# Tuning an antibody Fv against a Corynebacterium N-acetyltransferase

The target was an N-acetyltransferase from Corynebacterium: MTLVDKKNNDVSVSRNEAESRYEITYADAAKPAGFAEYLINDNDRIFYHTEIDDQFGGRGLASILVGEALKDTFPSGQVVVGLCPFVKGHVEKKGYDGAYRDGTKDDMAFIREMKR

The starting Fv (H: and L: mark its heavy and light chains, target residues have no prefix, and each chain is numbered sequentially): VH: QVQLPESGPRLVKPSETLSLTCSVSGESIDDDSNYVTWIRQHPGKGLEWIGNIFDPGNTYYSPSLKTRLTISIDTSKNQFYLRLNSATAADTAVYYCARKAQLKNKSGVRRNVMLVWGQGTTVTVSS VL: DIVMTQSPLSLPVTPGEPASISCRSSQSFLNSIAPTFVDWYLQKPGQSPQLLIYLLSNRASGVPDRFSGSGSGTYFTLKISRVEAEDVGVYYCMQILQYLRTFGQGTKVEIK

Every structure here, and every gain, loss or tie in binding, was computed rather than measured.

## Round 1: H:N112H

Against the target, H:N112H made for a worse predicted binder. In CDR-H3, H:N112 had rested against G95 and Y96, paired its backbone with that of Y96, and hydrogen-bonded to D97. The histidine variant could not be placed reliably. Its larger ring may have been unable to reproduce the amide's fit, and the starting design remained the template.

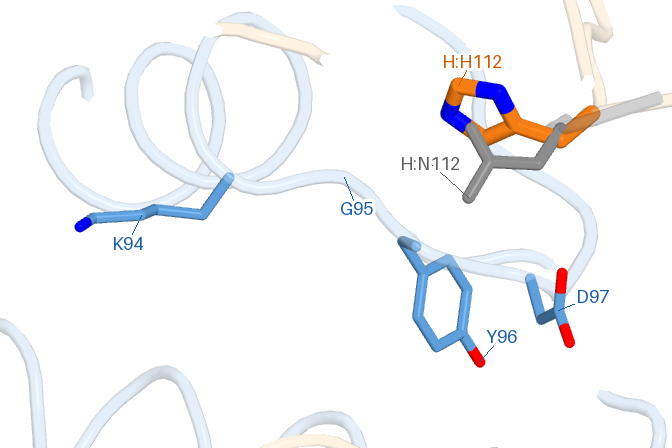
H:N112H beside target residues K94 to D97, with the old side chain in gray, the new one in orange and the target in blue. Dashes in these pictures mark polar contacts in a single prediction; the discussion ignores those that don't recur across predictions.

## Round 2: H:R111K

When H:R111K was applied, predicted binding weakened sharply. This CDR-H3 arginine had lain against D97, and the lysine version yielded no trustworthy complex. Because both side chains are positive, charge alone was probably insufficient here; arginine's flat guanidinium group may have mattered too.

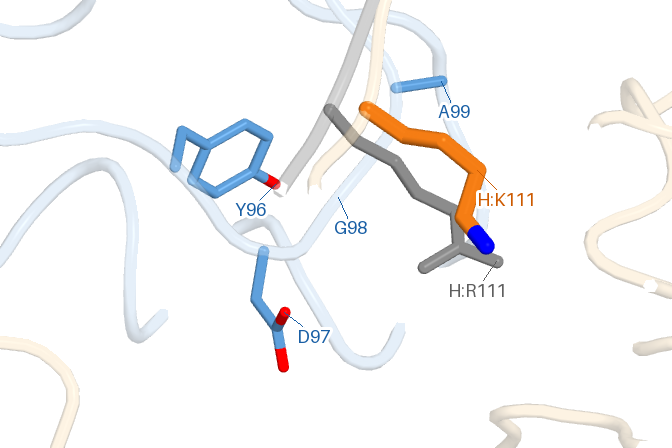
H:R111K with target residues Y96, D97, G98 and A99.

## Round 3: H:R111K, H:N112V and L:L30I

Taken together, H:R111K, H:N112V and L:L30I appeared to strongly disfavor modelled binding. Valine lacks the amide that H:N112 had offered D97, while L:L30 in CDR-L1 had made no stable contact. The new binding geometry was uncertain, and since H:R111K had already done badly alone, the other two substitutions could not be judged.

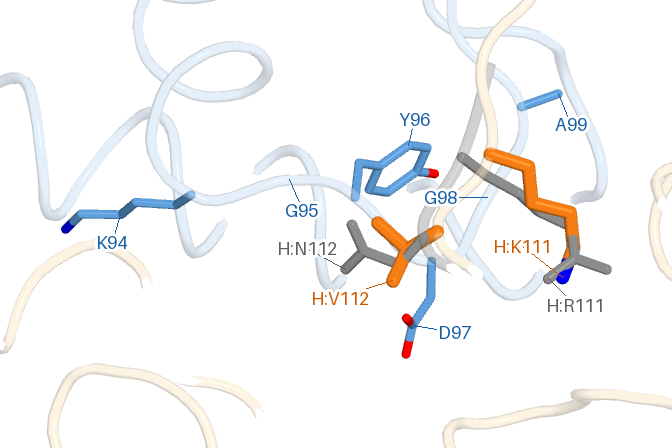
H:N112V and H:R111K along the target stretch from K94 to A99.

## Round 4: H:V109I

H:V109I made for a better predicted binder and was carried forward. Valine at this CDR-H3 position had touched A99, while isoleucine, one carbon larger, also reached R101, plausibly improving the packing. Elsewhere, L:N31 gained a hydrogen bond to the S76 backbone and L:P35 met V79, although H:D32 lost its packing and salt bridge with K94.

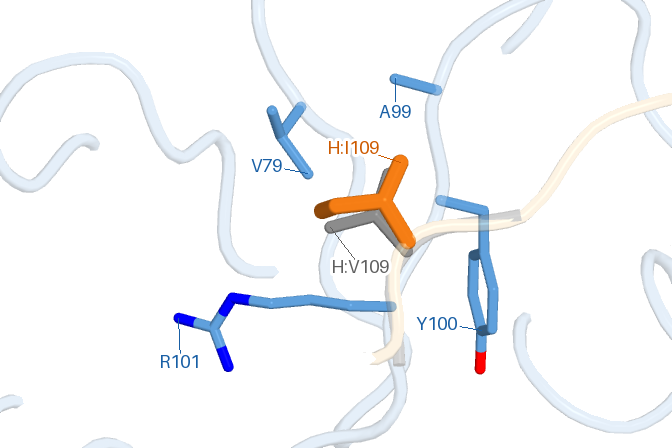
H:V109I among target residues V79, A99, Y100 and R101.

## Round 5: H:R110L

With H:R110L applied, the hold on the target was expected to weaken greatly. In CDR-H3, H:R110 had formed salt bridges with E92 and D102, leaned on Y100 and shared a backbone hydrogen bond with it, while sitting close to the positive K88. Leucine gave no dependable placement. A purely hydrophobic side chain may have been a poor match for such charged surroundings.

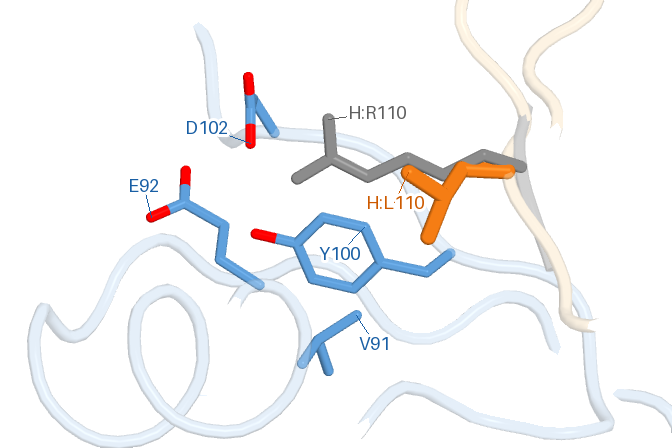
H:R110L with target residues V91, E92, Y100 and D102.

## Round 6: H:Q102L, H:R110T and L:Q98M

As a set, H:Q102L, H:R110T and L:Q98M were predicted to disfavor binding heavily. H:Q102 in CDR-H3 had touched G95 and hydrogen-bonded to the Y96 backbone, whereas L:Q98 in CDR-L3 had only grazed F74. Both amides and the charge of H:R110 went at once, and with no credible complex to inspect, the loss could not be assigned to any one change.

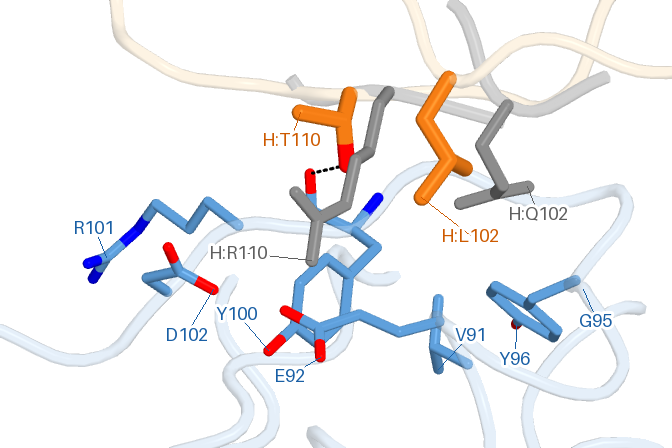
H:R110T and H:Q102L near target residues E92, G95, Y96, Y100 and D102.

## Round 7: H:R110S

Against the target, H:R110S made for a far better predicted binder, which became the template. Serine kept the backbone hydrogen bond with Y100 but gave up arginine's packing and salt bridges. H:Q102 gained contact with V91, while H:R111 left G98 and L:N31 lost its bond to S76.

Those contacts only partly explained so large a gain. Serine may have relieved repulsion from K88 while staying polar, unlike leucine, and exposed salt bridges often add little once the cost of displacing water is paid. The similar threonine had fared badly, but alongside other substitutions.

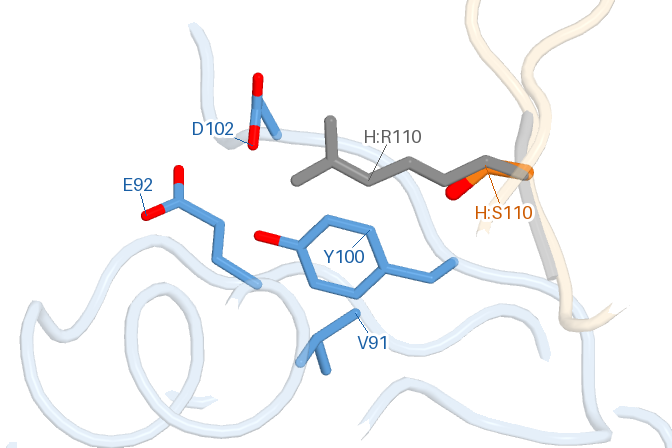
H:R110S with target residues V91, E92, Y100 and D102.

## Round 8: H:S110W

When H:S110W was applied, computed binding fell steeply. Serine's only contact had been the backbone bond with Y100, and the tryptophan variant settled into no convincing arrangement. Together with the leucine result, this suggested that bulky hydrophobic groups suited the position poorly.

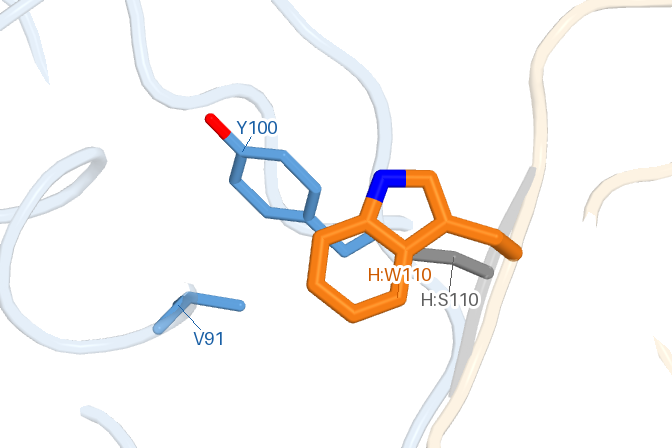
H:S110W next to target residues V91 and Y100.

## Round 9: H:D55Y, H:N112D and L:F37M

In combination, H:D55Y, H:N112D and L:F37M appeared to strongly disfavor binding in the model. In CDR-H2, H:Y55 lay against K94 in place of the earlier salt bridge. H:D112 kept its backbone pairing with Y96 but put a negative charge beside D97, where asparagine had made a hydrogen bond. L:M37 in CDR-L1 merely brushed A99, as phenylalanine had.

The binder also shifted, with H:Q102 losing G95 and Y96, and H:S33 losing K93. Either charge change could have contributed, but neither was tested alone.

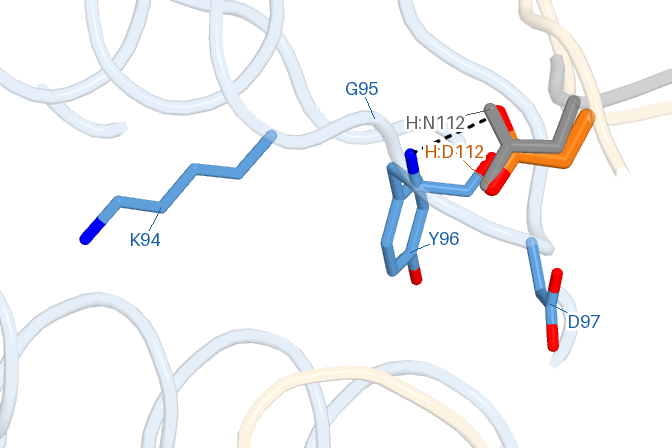
H:N112D with target residues K94, G95, Y96 and D97.

## Round 10: H:N112E

H:N112E made for a far worse predicted binder. Glutamate preserved the backbone bond with Y96 but lost the packing against G95 and Y96 and the hydrogen bond to D97, whose charge it now faced with its own. H:F54 gained contact with D97, and L:N31 lost a hydrogen bond to N43. Repulsion probably contributed, though the neutral histidine's setback suggested that asparagine's shape mattered as well.

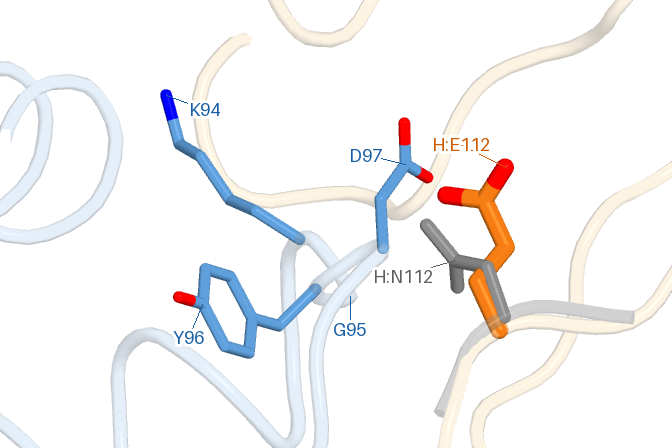
H:N112E beside the target stretch from K94 to D97.

## Round 11: H:R111W, L:F29Y and L:F37W

When H:R111W, L:F29Y and L:F37W were applied, binding was predicted to weaken markedly. H:W111 lay on G98 and A99 instead of D97. In CDR-L1, L:Y29 kept G77 but traded F74 for S76, while L:W37 pressed against A99 and hydrogen-bonded to the G77 backbone.

L:L30 also gained packing and a backbone bond with P75, but H:Q102 lost V91 and G95, and H:S33 lost K93. The new light-chain contacts may have come at the expense of more valuable heavy-chain ones, although no substitution was isolated.

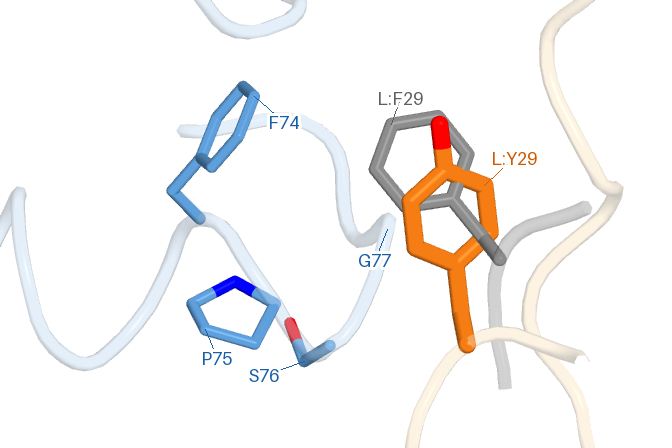
L:F29Y with target residues F74, P75, S76 and G77.

## Round 12: H:Q102M

Taken on its own, H:Q102M appeared to leave predicted binding about the same, and the template kept glutamine. Methionine retained G95 and packed against Y96, giving up V91 and the hydrogen bond to the Y96 backbone. H:S33 also lost K93. The new packing may have roughly repaid those losses.

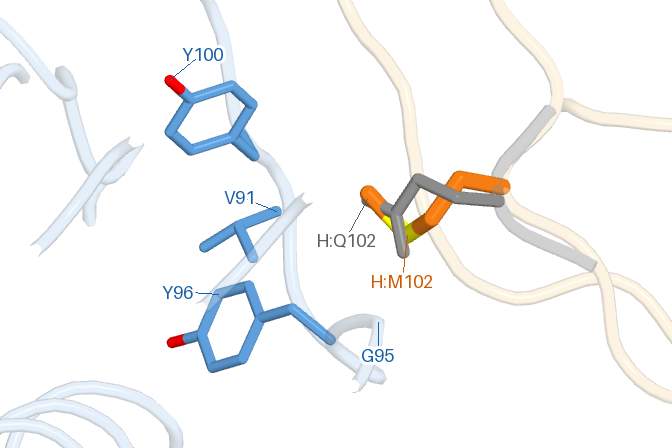
H:Q102M among target residues V91, G95, Y96 and Y100.

## Round 13: H:F54N, H:P56D and H:N58D

Against the target, H:F54N, H:P56D and H:N58D made for a better predicted binder, and all three CDR-H2 substitutions entered the template. H:N54 hydrogen-bonded to D97, which phenylalanine had only skimmed. H:D56 formed a salt bridge with K71, where proline had made no lasting contact. H:D58 turned a hydrogen bond with K71 into another salt bridge and touched M1, though it sat near the negative E68.

Elsewhere, H:Y35 engaged D97 and H:K100 bonded to the K94 backbone, while contacts from H:S33 to K93, H:Q102 to V91 and L:P35 to V79 disappeared. Better polar pairing around K71 and D97 was a likely explanation, with the credit belonging to the group.

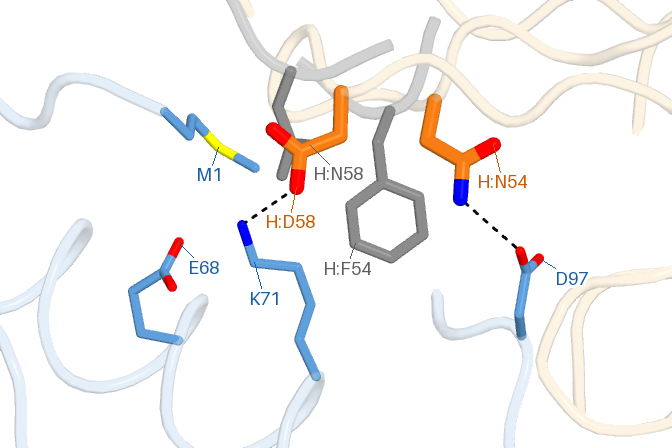
H:N58D and H:F54N with target residues M1, E68, K71 and D97.

## Round 14: L:F29L

With L:F29L applied, binding was expected to weaken. The phenylalanine had nestled against F74, S76 and G77, whereas leucine made no consistent contact. H:Q102 also lost G95 and Y96, and H:I109 lost V79, hinting that the ring helped to seat the whole Fv.

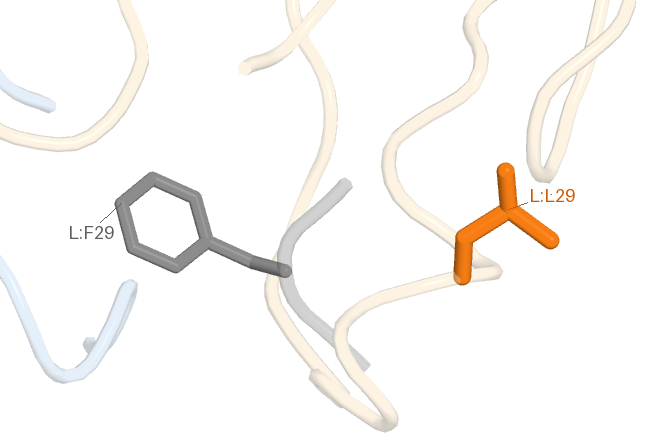
L:F29L, with the old binder laid onto the new pose and no target residue close enough to draw.

## Round 15: L:S32R

Taken on its own, L:S32R appeared roughly neutral for computed binding and was not kept. Neither serine nor arginine at this CDR-L1 position engaged the target steadily. H:D58 was no longer close to E68, while L:F29 lost F74 and S76, changes that may have offset each other.

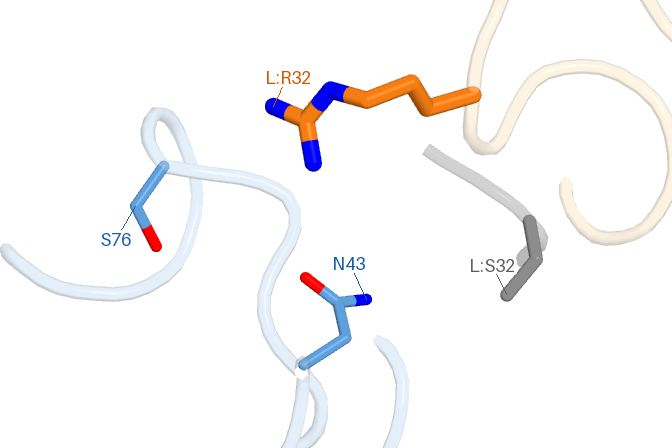
L:S32R near target residues N43 and S76, with the old binder laid onto the new pose.

## The final design

The best design came from round 13 and carried H:F54N, H:P56D, H:N58D, H:V109I and H:R110S. It was predicted to bind far better than the start, with a confidently modelled interface.

Its sequence: VH: QVQLPESGPRLVKPSETLSLTCSVSGESIDDDSNYVTWIRQHPGKGLEWIGNINDDGDTYYSPSLKTRLTISIDTSKNQFYLRLNSATAADTAVYYCARKAQLKNKSGISRNVMLVWGQGTTVTVSS VL: DIVMTQSPLSLPVTPGEPASISCRSSQSFLNSIAPTFVDWYLQKPGQSPQLLIYLLSNRASGVPDRFSGSGSGTYFTLKISRVEAEDVGVYYCMQILQYLRTFGQGTKVEIK

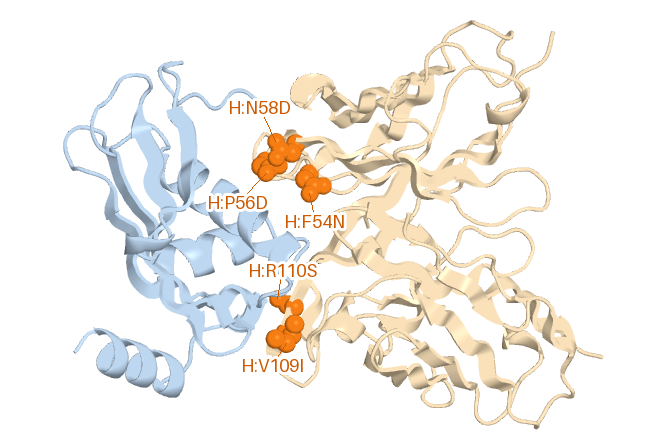
The whole final complex, with the target in pale blue, the binder in pale orange and side chains that differ from the start as orange spheres.

## What this target wanted

The predictions favored a CDR-H3 that followed the target from G95 to R101, pairing backbones with Y96 and Y100. That stretch did best with isoleucine at H:109 for packing, a small polar serine at H:110, arginine at H:111 and asparagine at H:112. H:102 accepted either glutamine or methionine.

Around that core, the preferred design surrounded D97 with hydrogen bonds from H:Y35, H:N54 and H:N112 and a salt bridge from L:R101. Acidic side chains met the target's lysines: H:D56 and H:D58 at K71, and H:D32 at K93 and K94. L:F29, L:I96 and L:Y99 covered F74, with phenylalanine preferred at L:29.

The predictions argued against bulky hydrophobic residues at H:110, negative charge at H:112 beside D97, and even the mild-looking swaps to lysine at H:111 or leucine at L:29.